We start with a minibinder of 65 residues, folded into three helices, all of which lie against its target, a BFN domain-containing protein. Every structure and every effect on binding described here is a model's prediction, not a laboratory measurement.

Here is the target: MIEVEVVGVRIELPSNQPLVLLKEAHGERHLPIWIGTAEASAIALAQQHVVPPRPLTHDLLVSVVHSLGRQIVSATIVAVEDSVFYAQLGFDDGTTVESRASDALAVALRVNCRIWCADAVLEEAGVQLAEGSDGTEEGASAEEEETEMRRFREFLADVEPEDFDE

And here is the starting design: QSAAERFVEAARPFERVARRRGNDEVQGYFVLAILSYQEYAEDGDEERVRRILKQALKPLKELLQ

A model of the two together, with the target as the first chain:
Amino acid sequence: MIEVEVVGVRIELPSNQPLVLLKEAHGERHLPIWIGTAEASAIALAQQHVVPPRPLTHDLLVSVVHSLGRQIVSATIVAVEDSVFYAQLGFDDGTTVESRASDALAVALRVNCRIWCADAVLEEAGVQLAEGSDGTEEGASAEEEETEMRRFREFLADVEPEDFDE
Amino acid sequence: QSAAERFVEAARPFERVARRRGNDEVQGYFVLAILSYQEYAEDGDEERVRRILKQALKPLKELLQ
């Protein structure tokens, strides 16, 4: 078992399909897992500490576990088969419960437990990513990026939290 | 056009820039905005989108100063 961390959710263009990206805690391999929009949102909300107006199913799941006197102590990605990732939640009494990888990650981020990945999963589906850009990425120059950055800062300066109250 | 719609449209081209510069926290807020909007298109829950984006605004302003 290799410890991994959630880097974050990414949106793959042009399909707009979300994926969650994991990274070895003490290595260089990454693990991209294609997931659904609702699960991606649950992961992003937990990682950014953003609170929705009503609890998500993952919040309720954690509350139920706690109300029954148990703790979730681990999330483990145990296998991959035909691009389907299988996971388990581990409990303080040593029991395990099968889970989709996306749900296990969403729960792990809420309870802040360690996340593990079987060596075989990283060998089969792990990748080494070039730095987000190796300086040769096409499409936008540094000047164009700086212009977009300035434009967005100017937009943010004009928006107030109260603009969202309606 | 709502404030939420304006936010997401303004943020979309910036997401690539934030990713390339390795600022995971900034990128996380943009991804969350995009996903919230996609969910809104599916279920019409404007209150959820509004509440999420309102919480993202202040941290984004602070990170991008």

The binder's first helix follows the target's C-terminal region, meeting the aromatic rings of Phe152, Phe155 and Phe164. Its second helix covers the target strand carrying Val9, Arg10 and Ile11, and the target helix around Leu45. Its third reaches both the target's Val50 to Pro53 loop and that same C-terminal region. We compare each mutant with the baseline, meaning the best design so far.

## Mutant 1: F14V and R51A

The binder's Phe14, in the first helix, rests against target Met149 and Phe152, while its Arg51, in the third, lies on target Pro53. With both made smaller, the mutant far outperforms the start in silico.

Val14 keeps the old partners and adds target Glu148, and Ala51 still reaches the proline. Valine may let the helices sit together more comfortably, although we cannot divide the credit. Both replacements enter the baseline.

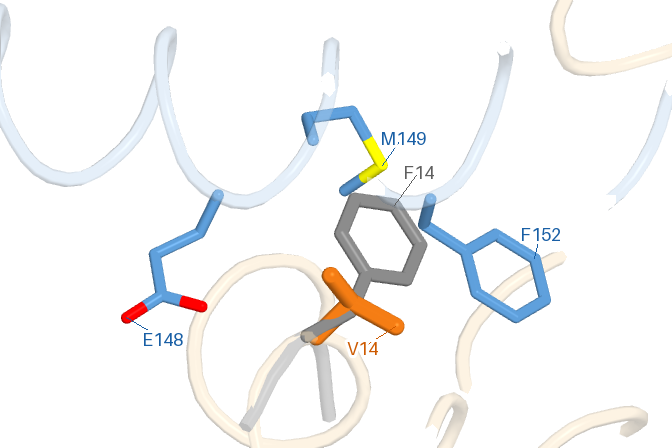
Here is F14V, with the old side chain gray, the new one orange, and target Glu148, Met149 and Phe152 blue. Only one of the repeated predictions is pictured each time, with dashes for its possible hydrogen bonds; the text counts only contacts that most of the models share.

## Mutant 2: I34W

In the binder's second helix, Ile34 touches target Ile11. A tryptophan here comes out far behind in the prediction.

Trp34 retains that contact and extends to target Asn16, so reaching more of the target is no guarantee of improvement. The ring is probably too bulky for a spot that suits isoleucine.

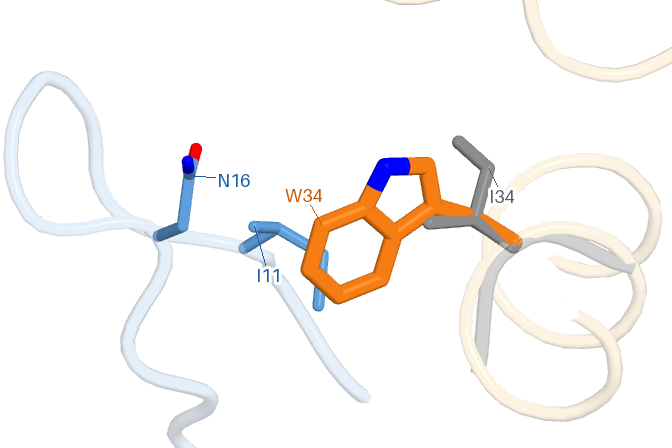
I34W is shown beside target Ile11 and Asn16.

## Mutant 3: R20Y and L35W

Binder Arg20 forms a salt bridge with target Glu145, and binder Leu35 nestles among target Ile11, Ala40 and Ser41. Make both aromatic, and the design is much less likely to bind, by the model.

Tyr20 trades the salt bridge for a contact with target Gly139. Trp35 leaves target Ser41 and picks up Pro18 and Thr37. The lost charge pair, crowding by the tryptophan, or both could be responsible.

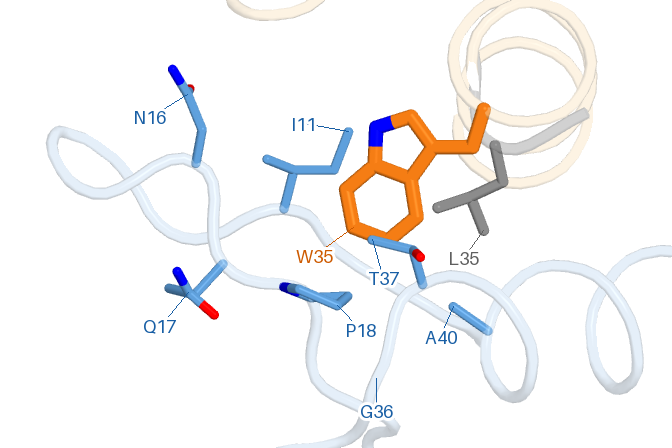
L35W appears among target residues including Ile11, Pro18, Thr37 and Ala40.

## Mutant 4: G28H and L64T

The binder's Gly28 only grazes target Gln48, and its Leu64 leans on target Phe152. This pair of replacements underperforms badly in silico.

His28 makes hydrogen bonds to target Gln48 and the backbone of Val7. Thr64 has a backbone hydrogen bond to target Arg153 but leaves Phe152. Perhaps polar bonds cannot repay the lost hydrophobic contact, or histidine is cramped where glycine fits.

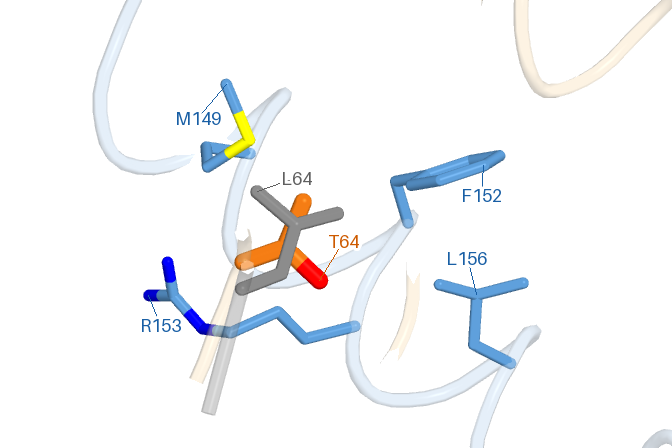
L64T is drawn with target Met149, Phe152, Arg153 and Leu156.

## Mutant 5: P13I and R19P

Back in the first helix, binder Pro13 brushes target Glu148. Binder Arg19 lies against target Arg10, despite their like charges, and pairs with target Glu12. The mutant comes out behind in the prediction.

Ile13 settles onto Glu148, but Pro19 has no lasting contact with the target. Proline also lacks the backbone hydrogen that a helix uses, so it may cost both contacts and helical stability.

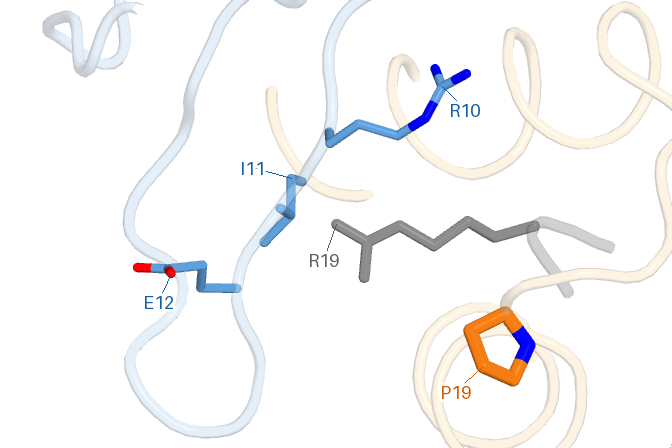
R19P is shown with target Arg10, Ile11 and Glu12.

## Mutant 6: V14L and F30E

The binder's Val14 and Phe30 both touch target Phe152, and the valine also meets target Glu148 and Met149. By the model, this mutant is far less likely to bind.

Leu14 lets go of Glu148, and Glu30 finds no stable partner on the target. Putting a charge where aromatic rings meet is a plausible cause, though the larger residue at 14 may contribute.

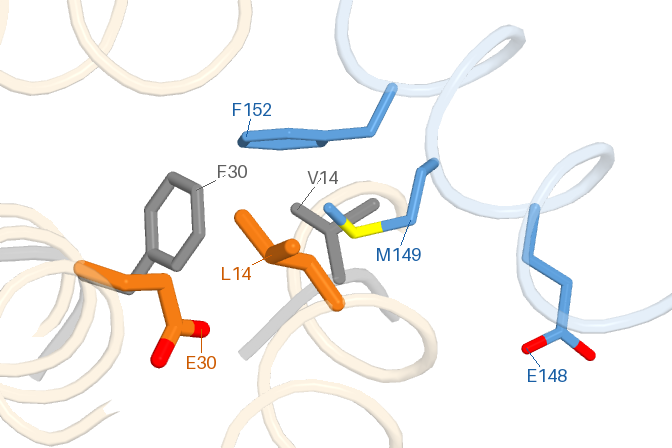
V14L and F30E appear alongside target Glu148, Met149 and Phe152.

## Mutant 7: Y29R and F30L

Now take two neighbors in the binder: Tyr29, against target Gln48, and Phe30, against target Phe152. Replacing both puts the design far behind in the prediction.

The binder shifts on the target. Leu30 still reaches Phe152, but Arg29 ends up beside target Arg10, positive against positive. One or both of the original rings may help set the binder's orientation.

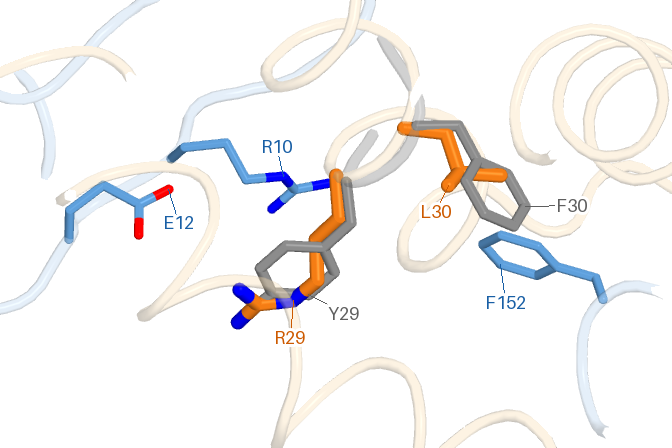
Y29R and F30L are shown with target Arg10, Glu12 and Phe152, with the old binder superimposed on the new pose.

## Mutant 8: A3L and E39D

Binder Ala3 sits against target Asp163 and Phe164. Binder Glu39 touches target Thr37 and hydrogen-bonds to Ser41. In silico, the mutant performs about as well as the baseline.

Leu3 spreads onto target Phe155 and Val159, while the shorter Asp39 loses the hydrogen bond. A gain may cancel a loss, or neither may matter much. The baseline stays as it is.

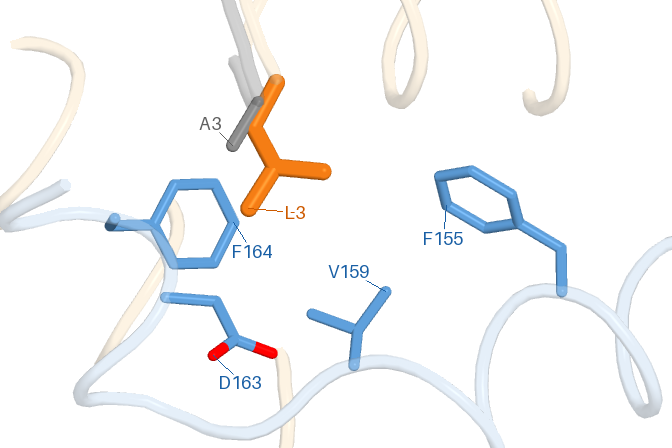
A3L is drawn with target Phe155, Val159, Asp163 and Phe164.

## Mutant 9: Q27D

Gln27, in the binder's second helix, hydrogen-bonds to target Arg10 and the backbone of Val9. With aspartate here, the design is more likely to bind, by the model.

Asp27 gives up the backbone bond and forms a salt bridge with Arg10. Because this replacement comes alone, we can credit it, and the likely reason is a negative charge placed beside a positive one. Q27D joins the baseline.

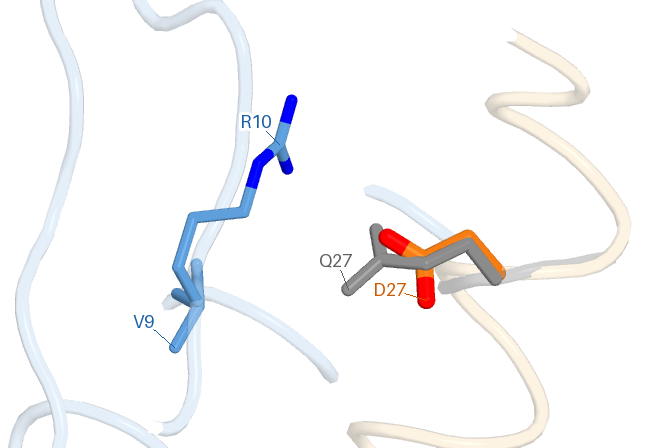
Q27D is shown next to target Val9 and Arg10.

## Mutant 10: L32F and L64M

The binder's Leu32 fits among target Ala44, Leu45, Gln48 and Val50. Its Leu64 touches target Met149 and Phe152, with a backbone hydrogen bond to Arg153. The mutant underperforms in silico by a wide margin.

The model cannot place this binder with confidence, so we have no contacts to interpret. Phenylalanine might overfill the space at 32, but we cannot rule out the methionine.

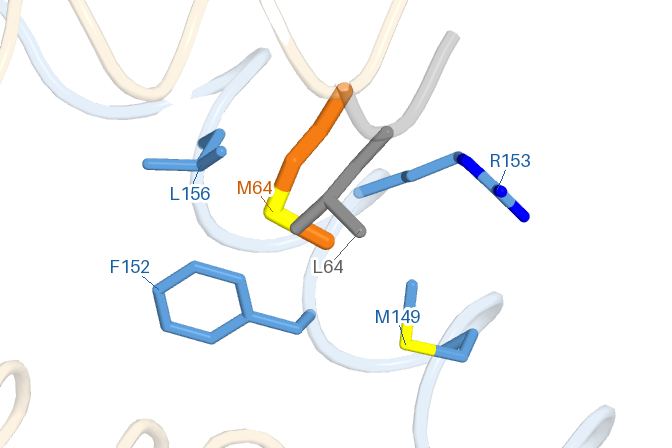
L64M appears with target Met149, Phe152, Arg153 and Leu156.

## Mutant 11: A3L and K61R

We return to binder Ala3, beside target Asp163 and Phe164. Binder Lys61 pairs with target Glu160 and hydrogen-bonds to the backbone of Leu156 and Val159. This mutant comes out roughly level in the prediction.

Leu3 adds target Val159, and Arg61 reproduces the lysine's interactions. Either positive side chain seems to serve at 61, and extra bulk at 3 again brings no evident benefit. Neither is carried forward.

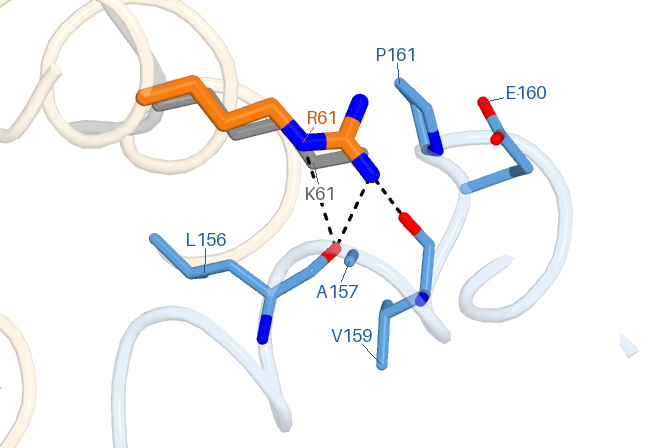
K61R is shown with target residues including Leu156, Val159 and Glu160.

## Mutant 12: A4L and Y29T

Binder Ala4 is just within reach of target Phe164, and binder Tyr29 lies against target Gln48. Together, these replacements leave the design much less likely to bind, by the model.

Leu4 remains at the fringe of Phe164, and Thr29 only skims Gln48. Both mutants lacking Tyr29 fare poorly, which suggests that its long aromatic side chain matters, although neither isolates it.

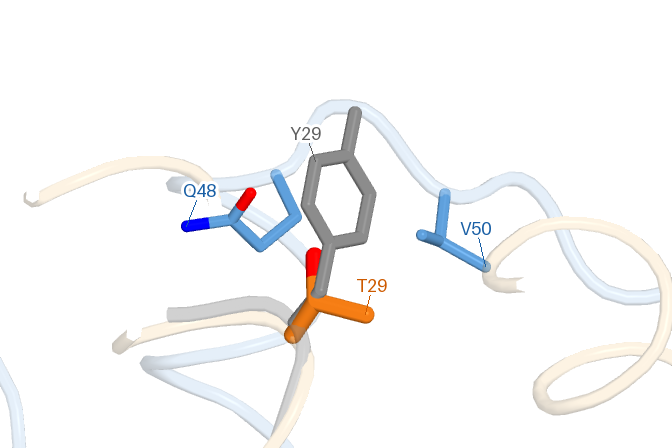
Y29T is drawn beside target Gln48 and Val50.

## Mutant 13: R19Q and E39Y

In the current baseline, binder Arg19 lies along target Arg10, and binder Glu39 touches target Ala38 and hydrogen-bonds to Ser41. The mutant underperforms in silico.

Gln19 stays against Arg10, while Tyr39 rests on target Thr37 and Ala38 without the hydrogen bond. The salt bridge from binder Asp27 to target Arg10 also disappears. Those polar losses may outweigh any relief from removing a like charge.

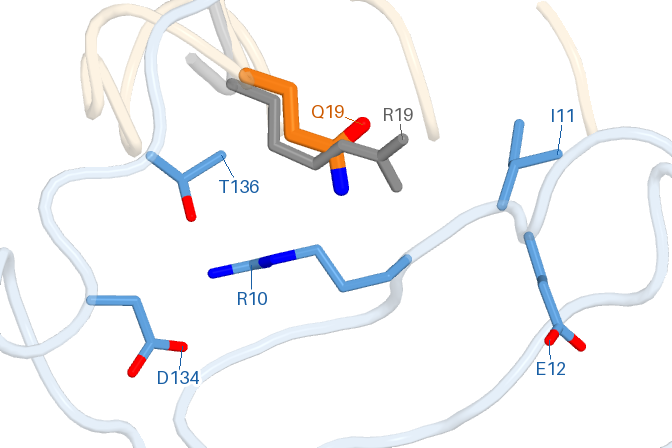
R19Q appears with target Arg10, Ile11, Glu12, Asp134 and Thr136.

## Mutant 14: L32V and L57V

Binder Leu32 contacts target Ala44, Leu45, Gln48 and Val50, and binder Leu57 contacts target Val159, Glu160 and Pro161. Shorten both to valine, and the mutant comes out ahead in the prediction.

Val32 keeps its partners except Val50. Val57 exchanges the charged Glu160 for target Phe164, a more natural neighbor for a hydrophobic side chain. Smaller residues may allow a closer fit, though either could be doing the work. Both pass into the baseline.

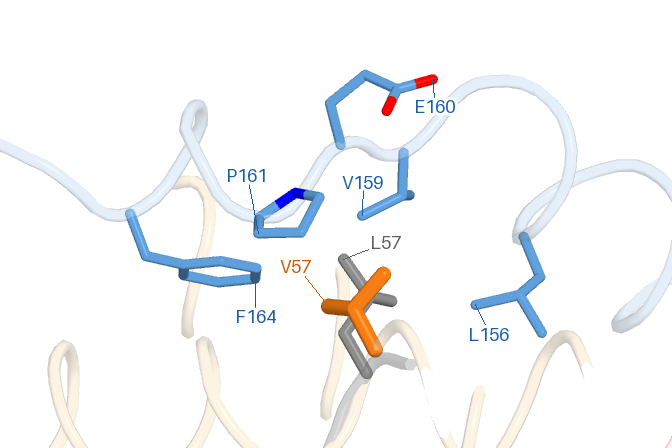
L57V is shown with target Leu156, Val159, Glu160, Pro161 and Phe164.

## Mutant 15: L60P

Leu60, in the binder's third helix, makes only glancing contact with target Leu156. The proline mutant greatly underperforms in silico.

No reliable arrangement of the complex emerges. So slight a contact hardly explains that; more likely, proline distorts the helix or removes support within the binder's own fold.

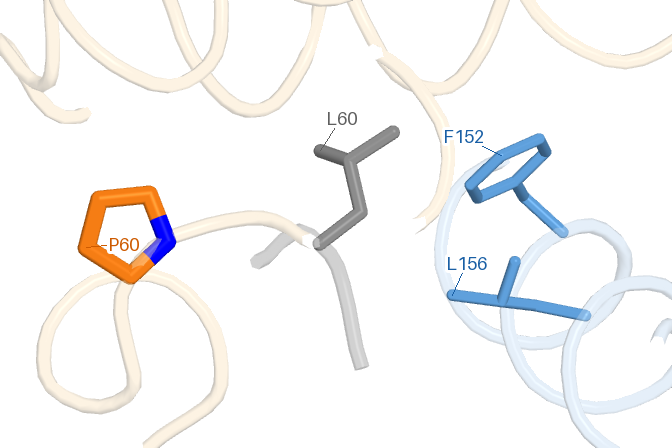
L60P is shown near target Phe152 and Leu156, with the mutant superimposed on the earlier design's pose.

## Mutant 16: V14F and R19E

Binder Val14 sits against target Glu148, Met149 and Phe152. Binder Arg19 now touches target Arg10 and Asp134 and hydrogen-bonds to the backbone of Ile11. The prediction puts this mutant far behind.

Phe14 touches the same residues as valine, so its contacts explain little. Glu19 scarcely reaches Arg10, despite the opposite charge, and loses the arginine's other partners. The result fits a preference for valine at 14, arginine at 19, or both.

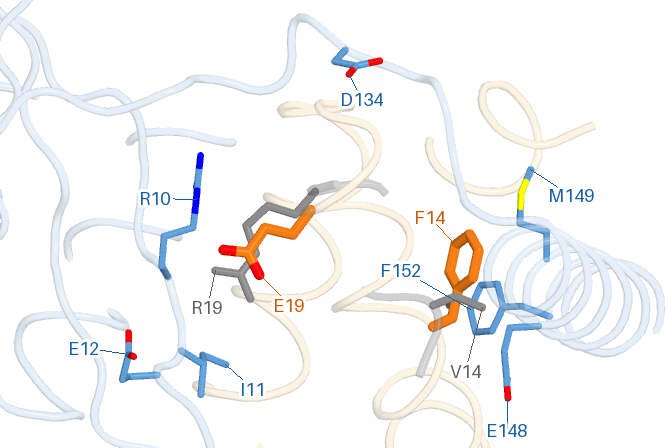
V14F and R19E appear with target residues including Arg10, Ile11, Asp134, Met149 and Phe152.

## Mutant 17: I52P and K54M

In the third helix, binder Ile52 touches target Leu45 and Val50. Binder Lys54 lies over target Pro161 and Phe164 and forms a salt bridge with Asp165. By the model, the mutant is less likely to bind.

Pro52 loses Val50, and Met54 keeps the lysine's neighbors but cannot form the salt bridge. Either loss could matter, as could strain from proline in the helix.

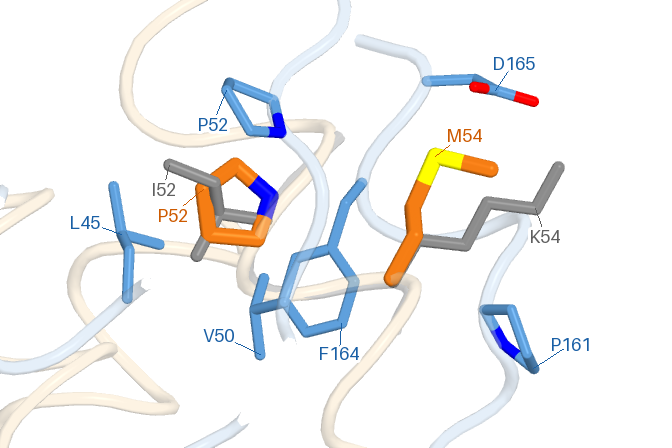
I52P and K54M are drawn with target residues including Leu45, Val50, Pro161, Phe164 and Asp165.

## What this target wants

The best design overall is mutant 14, which carries F14V, Q27D, L32V, R51A and L57V. It far outperforms the start in silico, and its interface is predicted with confidence.

Here is its sequence: QSAAERFVEAARPVERVARRRGNDEVDGYFVVAILSYQEYAEDGDEERVRAILKQAVKPLKELLQ

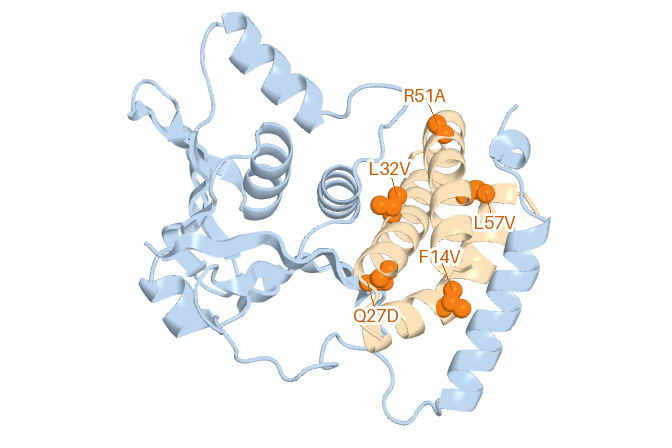
The whole final complex shows the target in pale blue and the binder in pale orange, with side chains that differ from the start as orange spheres.

So what should you take away? Most replacements come in pairs, so many single-position preferences are inferences. Still, the predictions favor compact hydrophobic side chains: binder Val14 against target Met149 and Phe152, Val32 against target Ala44 and Leu45, Val57 against target Val159 and Phe164, and Ile34 and Leu35 over target Ile11. Alanine appears sufficient at 51. They also favor keeping the binder's aromatic Tyr29 on target Gln48, and its Phe30 and Leu64 on target Phe152.

Around those contacts, the predictions favor complementary charges, most clearly binder Asp27 opposite target Arg10. The best design keeps positive residues at 20, 54 and 61, facing target Glu145, Asp165 and Glu160 respectively. Binder Arg19 also seems worth keeping, despite its positive neighbor on the target.

What the predictions disfavor is added bulk at binder positions 14, 28, 32, 34 and 35, polar side chains at 30 and 64, and new prolines within the helices. For this target, the model prefers side chains that fit the space and match the local chemistry over those that simply reach farther.